Engineer: The target is an HhH-GPD domain-containing protein from a viral metagenome.

Target sequence: MTDTIICISKDYINADDLVGLQEYFADLQESEFSSEPSWDYIFQKVYLHACLKKRATTAEWLIETVFPKLGAIQQIALRQIFSYGKHLLNHTNI

Starting nanobody, numbered sequentially along the chain: QVQLVESGGGLVQVGGSLRLSCVVSGSLRHLDILGWYRQAPGKRREMVADIRRFGITDYAGSVKGRFTISRDNAKKTSYLQMNNVKPEDTGVYYCRLSNYGDYWGQGTQVTVSS

Backbone model:
Amino acid sequence: MTDTIICISKDYINADDLVGLQEYFADLQESEFSSEPSWDYIFQKVYLHACLKKRATTAEWLIETVFPKLGAIQQIALRQIFSYGKHLLNHTNI
Amino acid sequence: QVQLVESGGGLVQVGGSLRLSCVVSGSLRHLDILGWYRQAPGKRREMVADIRRFGITDYAGSVKGRFTISRDNAKKTSYLQMNNVKPEDTGVYYCRLSNYGDYWGQGTQVTVSS
Repeated sequence: MTDTIICISKDYINADDLVGLQEYFADLQESEFSSEPSWDYIFQKVYLHACLKKRATTAEWLIETVFPKLGAIQQIALRQIFSYGKHLLNHTNI
Repeated sequence: QVQLVESGGGLVQVGGSLRLSCVVSGSLRHLDILGWYRQAPGKRREMVADIRRFGITDYAGSVKGRFTISRDNAKKTSYLQMNNVKPEDTGVYYCRLSNYGDYWGQGTQVTVSS
């Protein structure tokens, strides 16, 4: 479940389809799961992938809209990835 | 309510071809991962092919070069083109949809005759 959500989310990011990703996350929020996905891990992988692919608007949406819906302990654990994500967005590989 | 309906199964001679179809009905915004699985008598259900919404495909090694998965997003349909079929391709073929959960069809029998 967790890995499938990450895979599908990365597909939308690779296609630069923010609207599609937003609709997918809305569907996830309405879903019932037999076991709760690891939402902090999902956020980390999806956000860093958006940064790696230079999807600045998508990365910003994830921080502003998806991150605040995580629990407080999860938010504290994840805040340190934002400086790394910003580095990925702005860094050239040349 | 999501339903998957397979069609196109039946009897096919060794070396022949068959095309399976799967129509997805119900209220879904996206069909993210469409796939085909099969189960031979006495064996576990195995993956045959997957196709993701943006066109990436994956195949079991035993069917590479013989089978082609495709999709028509407007018709909410996936297709499995089976060419150069072999006796080991005999089994029940199941359509699969993977979004935020897994959905399965009832299956369609494919029998490869000598």

Analyst: All structures and binding effects here are computed predictions, not experimental measurements.

Engineer: What does R52K/S98Y do to the binder?

Analyst: Arg52 in CDR2 lies against the target's Cys7 and forms a salt bridge with its Asp11, while Ser98 in CDR3 grazes the target's Thr4 and Ile8. Predicted binding is greatly reduced, with no reliable placement of the binder. Lysine keeps the charge but may miss arginine's geometry, or tyrosine may crowd the interface.

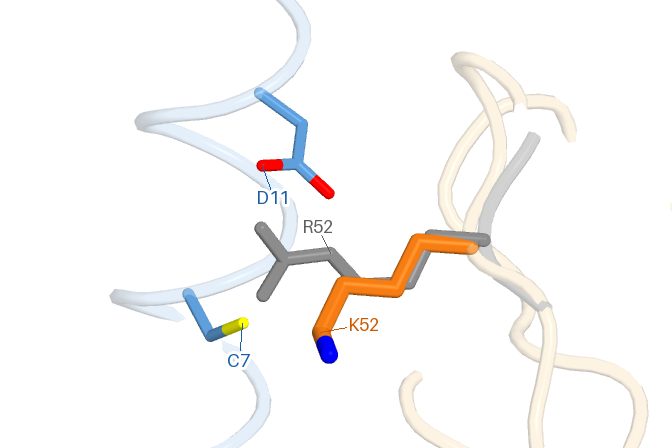
R52K overlaid on the earlier pose near Cys7 and Asp11, with the old side chain gray, the new one orange and target residues blue. Here and below, any dashes link polar atoms that lie close in one sampled model; the discussion ignores those that don't recur across predictions.

Engineer: And H30N/R52G? The binder's His30, in CDR1, touches and hydrogen-bonds to the target's Glu23, and Arg52 pairs with its Asp11.

Analyst: This variant has sharply reduced predicted binding and an uncertain pose. Glycine cannot make the salt bridge, a plausible cause, although the edits are not separated here.

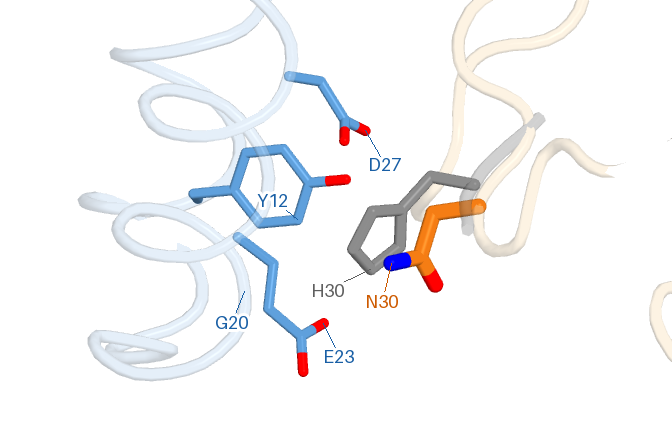
H30N overlaid on the earlier pose, with target Tyr12, Gly20, Glu23 and Asp27.

Engineer: What about I33M/N99Y?

Analyst: The binder's Ile33 rests against the target's Ile8, and its Asn99 makes a backbone hydrogen bond with the target's Tyr24. Predicted binding is reduced. No dependable pose emerges, so it is only a guess that flexible methionine or bulky tyrosine fits poorly.

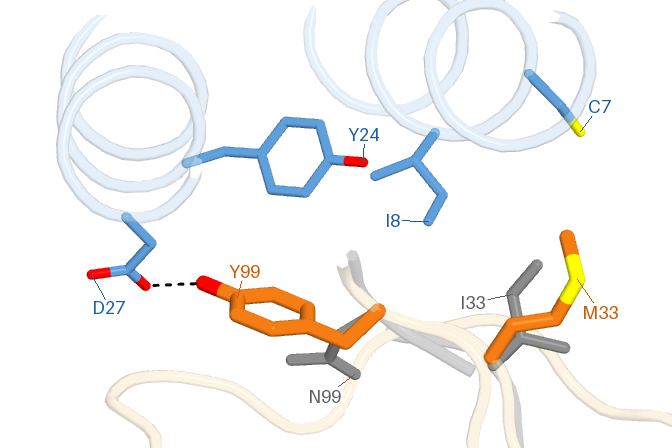
I33M/N99Y with target Cys7, Ile8, Tyr24 and Asp27.

Engineer: How does D32W/R53E fare?

Analyst: The binder's Asp32 touches the target's Ile8 and Tyr12, and both Asp32 and the binder's Arg53 hydrogen-bond to that tyrosine. The edits greatly reduce predicted binding and leave the pose unresolved. Both partners of Tyr12 change at once, and glutamate brings negative charge toward an acidic surface, so either edit could be responsible.

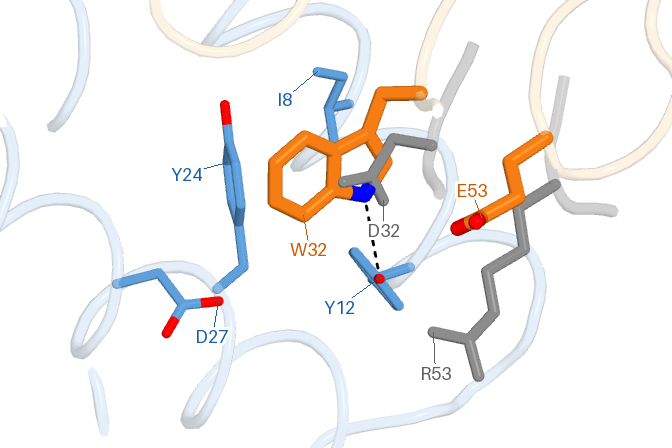
D32W/R53E with target Ile8, Tyr12, Tyr24 and Asp27.

Engineer: Suppose I33Q/N99L replaces the binder residues that meet the target's Ile8 and Tyr24.

Analyst: Predicted binding is heavily reduced, again without a trustworthy pose. Glutamine puts a polar group beside hydrophobic Ile8, and leucine removes a polar amide at 99. Either may be a mismatch.

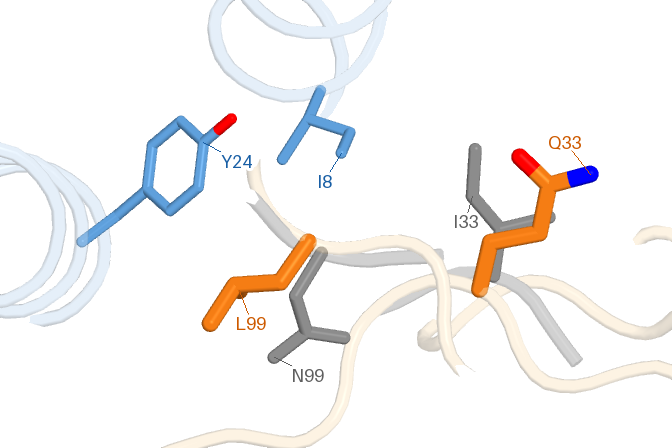
I33Q/N99L with target Ile8 and Tyr24.

Engineer: What happens with Y100W? The binder's Tyr100, in CDR3, lies against the target's Asp27, Leu28 and Ser31.

Analyst: Predicted binding is improved, and this variant becomes the reference. Trp100 keeps those contacts and also reaches the target's Ile5, Tyr24 and Phe33, so the larger ring probably covers this mostly hydrophobic patch better. In CDR1, the binder's Leu28 now touches the target's Asp27, Arg29 gains a backbone hydrogen bond with that aspartate, and Asp32 meets the target's Tyr24.

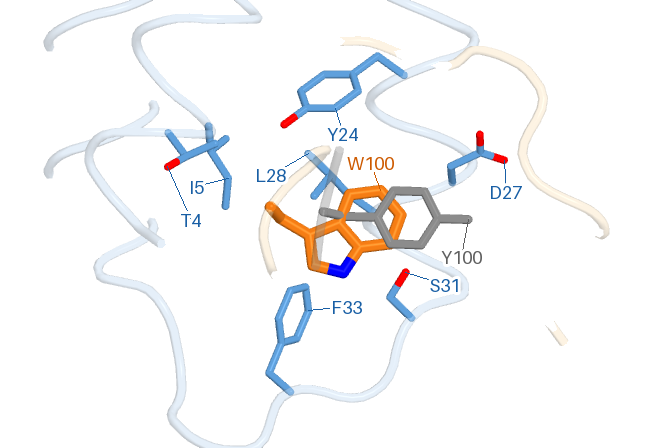
Y100W with target Thr4, Ile5, Tyr24, Asp27, Leu28, Ser31 and Phe33.

Engineer: From there, what does L28H/W100L do? The binder's Leu28 touches the target's Asp27, and Trp100 covers that patch.

Analyst: The result is greatly reduced predicted binding. His28 finds no lasting contact, and Leu100 retains only the target's Tyr24, Asp27 and Leu28. The binder's Arg29 also loses its backbone bond with Asp27 and a salt bridge to the target's Glu30. Leucine seems too small for the patch, though His28 may share the blame.

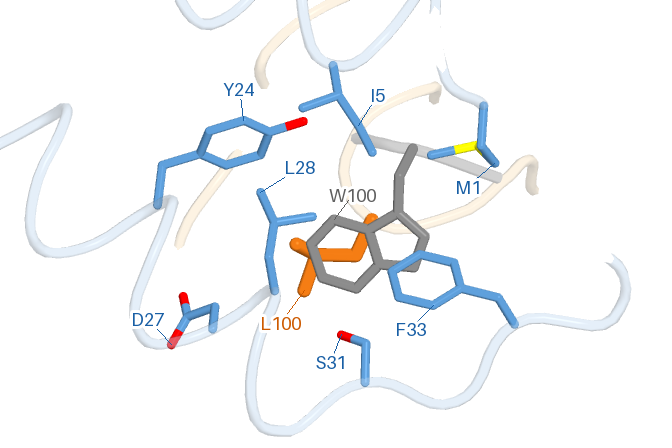
W100L with target Met1, Ile5, Tyr24, Asp27, Leu28, Ser31 and Phe33.

Engineer: And L28F/W100Y, exchanging those same contacting residues for aromatic ones?

Analyst: Predicted binding is essentially unchanged, so the reference stays. Phe28 has no stable contact, and Arg29 loses the bridge to the target's Glu30. However, Tyr100 reaches the target's Ile5, Leu28 and Phe33 and hydrogen-bonds to its Ser31. In this combination, tyrosine appears able to do much of tryptophan's job.

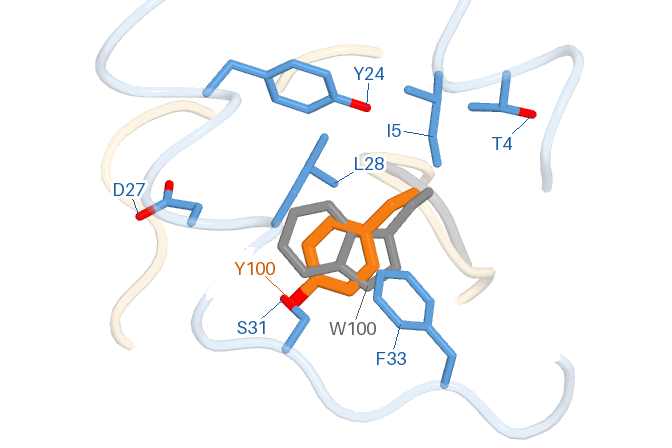
W100Y with target Thr4, Ile5, Tyr24, Asp27, Leu28, Ser31 and Phe33.

Engineer: What about L28I/F54L?

Analyst: The binder's Leu28 touches the target's Asp27, and Phe54 in CDR2 sits against the target's Asp11, Tyr12 and Ala15. These edits reduce predicted binding. Ile28 makes no persistent contact, Leu54 loses Ala15, and the pose moves, with Arg29 giving up contacts to the target's Glu23 and Asp27. Its neighbors His30 and Asp32 gain contacts, but apparently too little to compensate.

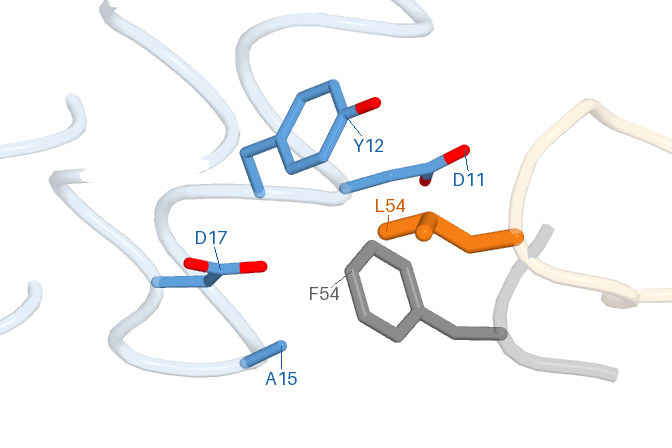
F54L with target Asp11, Tyr12, Ala15 and Asp17.

Engineer: How about R52N alone, at the arginine that touches the target's Cys7 and pairs with its Asp11?

Analyst: Predicted binding is reduced. Asn52 only brushes Asp11, and CDR1 loses some contact with the target's Asp27. This single edit supports the inference that arginine matters here, since a shorter, neutral side chain cannot replace the salt bridge.

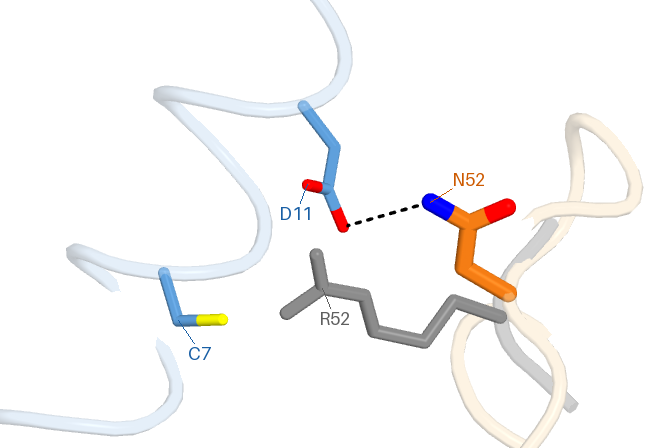
R52N with target Cys7 and Asp11.

Engineer: What follows from D32L/I33W?

Analyst: The binder's Asp32 touches the target's Ile8, Tyr12 and Tyr24 and hydrogen-bonds to Tyr12, while Ile33 meets Ile8. The pair reduces predicted binding. Trp33 spreads onto the target's Thr4 and Cys7, but Leu32 loses Tyr12, and the binder's Leu28 and Arg29 lose contacts with the target's Asp27. The added hydrophobic surface may not repay the lost hydrogen bonds.

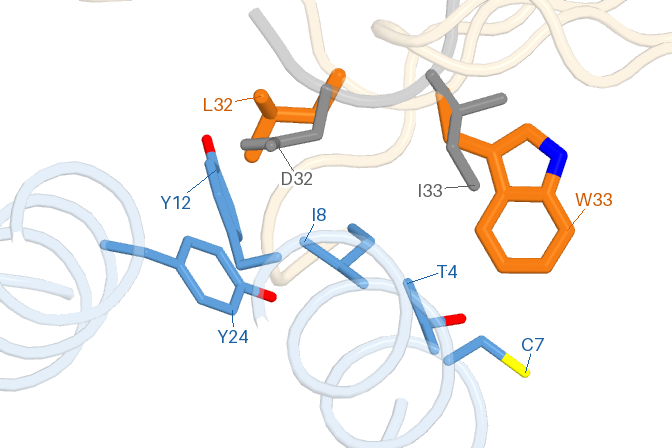
D32L/I33W with target Thr4, Cys7, Ile8, Tyr12 and Tyr24.

Engineer: Consider L28R/F54Y. The binder's Leu28 meets the target's Asp27, and Phe54 meets its Asp11, Tyr12 and Ala15.

Analyst: Here predicted binding is reduced. Arg28 forms a salt bridge with the target's Glu30, and Tyr54 keeps the ring contacts while adding a hydrogen bond to the target's Asp17. Yet Arg29 loses its own Glu30 bridge and its backbone bond with Asp27, and His30 loses its hydrogen bond to the target's Glu23. The new bonds may simply come at the expense of established ones.

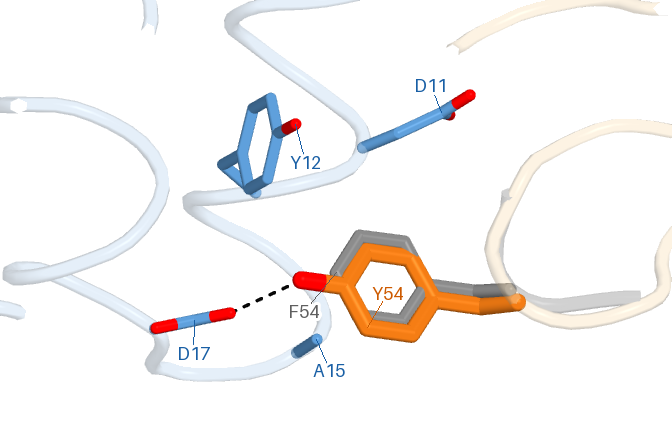
F54Y with target Asp11, Tyr12, Ala15 and Asp17.

Engineer: And L31V/N99Q? The binder's Leu31 has no regular target contact, and Asn99 has the backbone bond with the target's Tyr24.

Analyst: This improves predicted binding, and both edits carry into the new reference. Val31 also stays off the target, Gln99 keeps the backbone bond, and Asp32 loses touch with Tyr24. The contacts do not explain the gain, and neither edit can be credited alone.

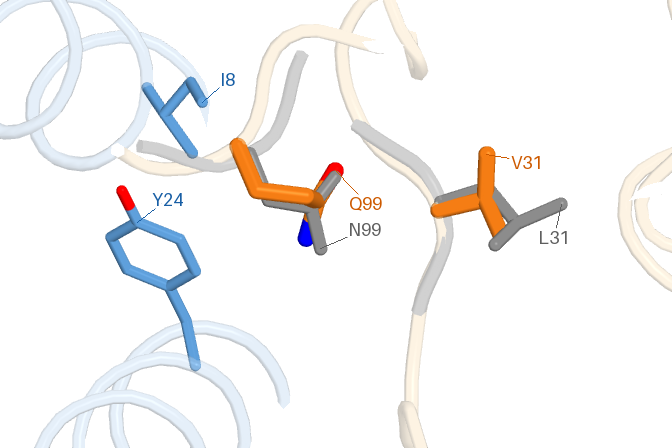
L31V/N99Q with target Ile8 and Tyr24.

Engineer: What does R52H/Q99F do, at the binder's links to the target's Asp11 and Tyr24?

Analyst: Predicted binding is greatly reduced, and the binder has no well-defined position. Histidine is shorter than arginine and mostly neutral, so it probably cannot sustain the salt bridge. The phenylalanine ring may also fit poorly.

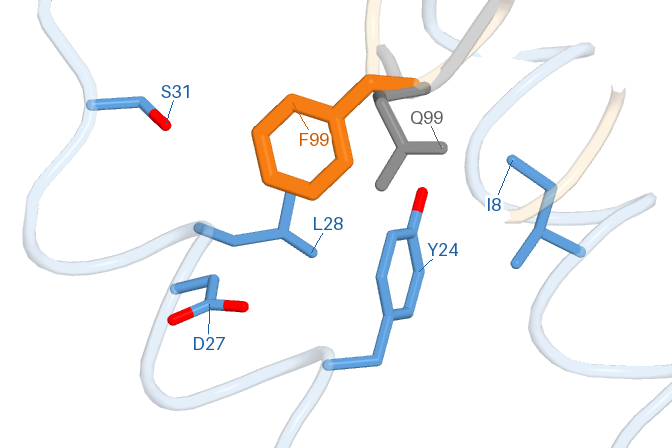
Q99F with target Ile8, Tyr24, Asp27, Leu28 and Ser31.

Engineer: How does R29E/R52E fare?

Analyst: The binder's Arg29 touches the target's Glu23, has a backbone bond with its Asp27, and forms salt bridges with its Asp27 and Glu30. Arg52 pairs with the target's Asp11. Reversing both charges sharply reduces predicted binding and leaves no credible pose. Repulsion between carboxylates is the likely reason, though each site's share is unknown.

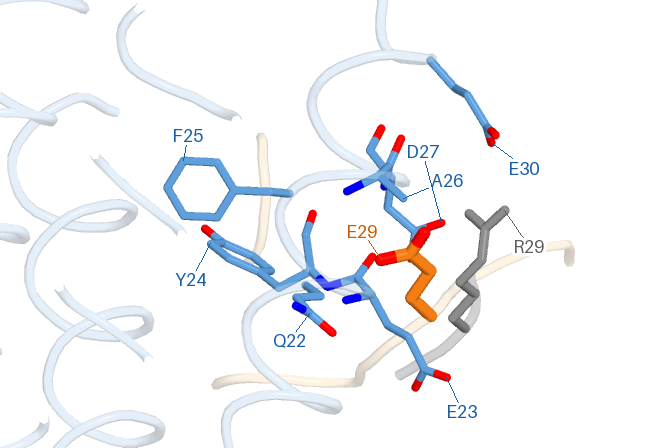
R29E overlaid on the earlier pose, with target Gln22, Glu23, Tyr24, Phe25, Ala26, Asp27 and Glu30.

Engineer: What about H30N/D32N? The binder's His30 hydrogen-bonds to the target's Glu23, and Asp32 touches its Ile8 and hydrogen-bonds to its Tyr12.

Analyst: Predicted binding is improved, making this the reference. Both asparagines preserve the hydrogen bonds, Asn32 still touches Ile8, and Arg29 gains contact with the target's Ala26. Removing a negative charge near an acidic target may help, but the edits are not isolated. Since Asn30 is tolerated here, R52G looks the likelier culprit in H30N/R52G.

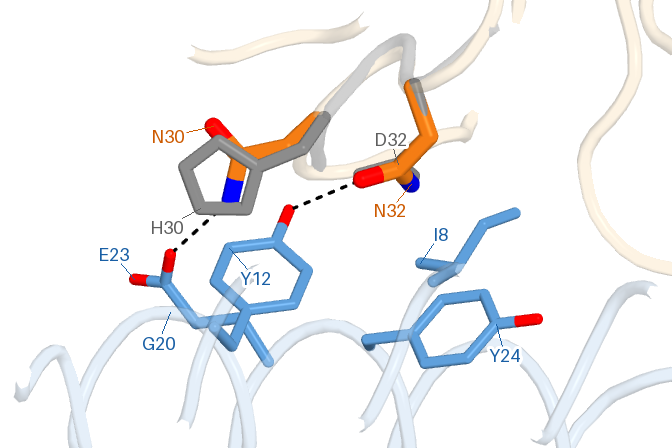
H30N/D32N with target Ile8, Tyr12, Gly20, Glu23 and Tyr24.

Engineer: And Q99W/W100Y? The binder's Gln99 has the backbone bond with the target's Tyr24, and Trp100 spans the patch from its Ile5 to its Phe33.

Analyst: This variant shows greatly reduced predicted binding. Trp99 keeps the bond and lies against the target's Tyr24, Asp27 and Ser31. Tyr100 loses Tyr24 and Asp27 but reaches the target's Met1 and hydrogen-bonds to its Glu32 backbone. In CDR1, Arg29 loses Ala26 and Asn32 loses packing against Tyr12. Tyrosine at 100 is tolerated in L28F/W100Y, so bulk at 99 is the stronger suspect.

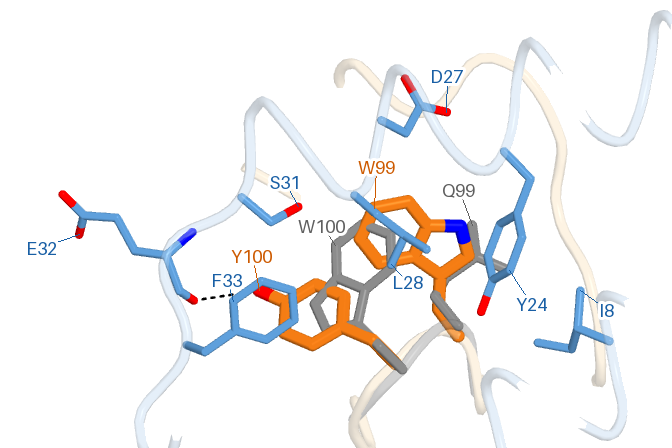
Q99W/W100Y with target Ile8, Tyr24, Asp27, Leu28, Ser31, Glu32 and Phe33.

Engineer: What does F54L do alone, replacing the ring against the target's Asp11, Tyr12 and Ala15?

Analyst: Predicted binding is reduced. Leu54 only skims Asp11 and Ala15 and loses Tyr12. The broad, flat ring probably covers this helix surface better, which fits the L28I/F54L result too.

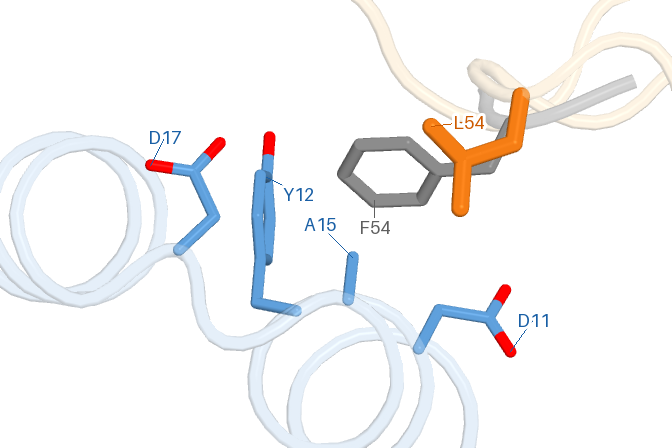
F54L with target Asp11, Tyr12, Ala15 and Asp17.

Engineer: Which design is best overall?

Analyst: The one carrying H30N/L31V/D32N/N99Q/Y100W. Its predicted binding is greatly improved over the start, and its interface is modelled with confidence.

Its sequence is: QVQLVESGGGLVQVGGSLRLSCVVSGSLRNVNILGWYRQAPGKRREMVADIRRFGITDYAGSVKGRFTISRDNAKKTSYLQMNNVKPEDTGVYYCRLSQWGDYWGQGTQVTVSS

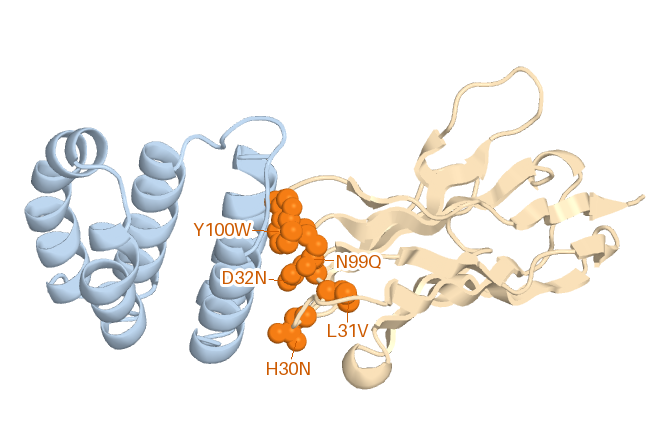
The whole final complex, with the target pale blue, the binder pale orange and side chains that differ from the start as orange spheres.

Engineer: What does this target want from a binder?

Analyst: The predictions favor a large aromatic side chain at binder position 100, with tryptophan the best supported, over the target's Ile5, Tyr24, Leu28 and Phe33. They favor phenylalanine at 54, against the target's Tyr12 and Ala15, and arginines facing its acidic residues: Arg52 for Asp11, and Arg29 for Asp27 and Glu30.

With less certainty, because these positions change only in pairs, they favor asparagines at 30 and 32 to hydrogen-bond with the target's Glu23 and Tyr12, and glutamine at 99, beside its Tyr24, together with valine at 31. The best design also keeps Leu28, Ile33 and Arg53, against the target's Asp27, Ile8 and Tyr12 respectively.

The predictions argue against replacing Arg52, introducing acidic residues at this interface, and using leucine at 54 or 100. Variants with hydrophobic or aromatic replacements at 32 or 99 also fare poorly, and added contacts are no advantage in the variants where CDR1 loses its existing ones.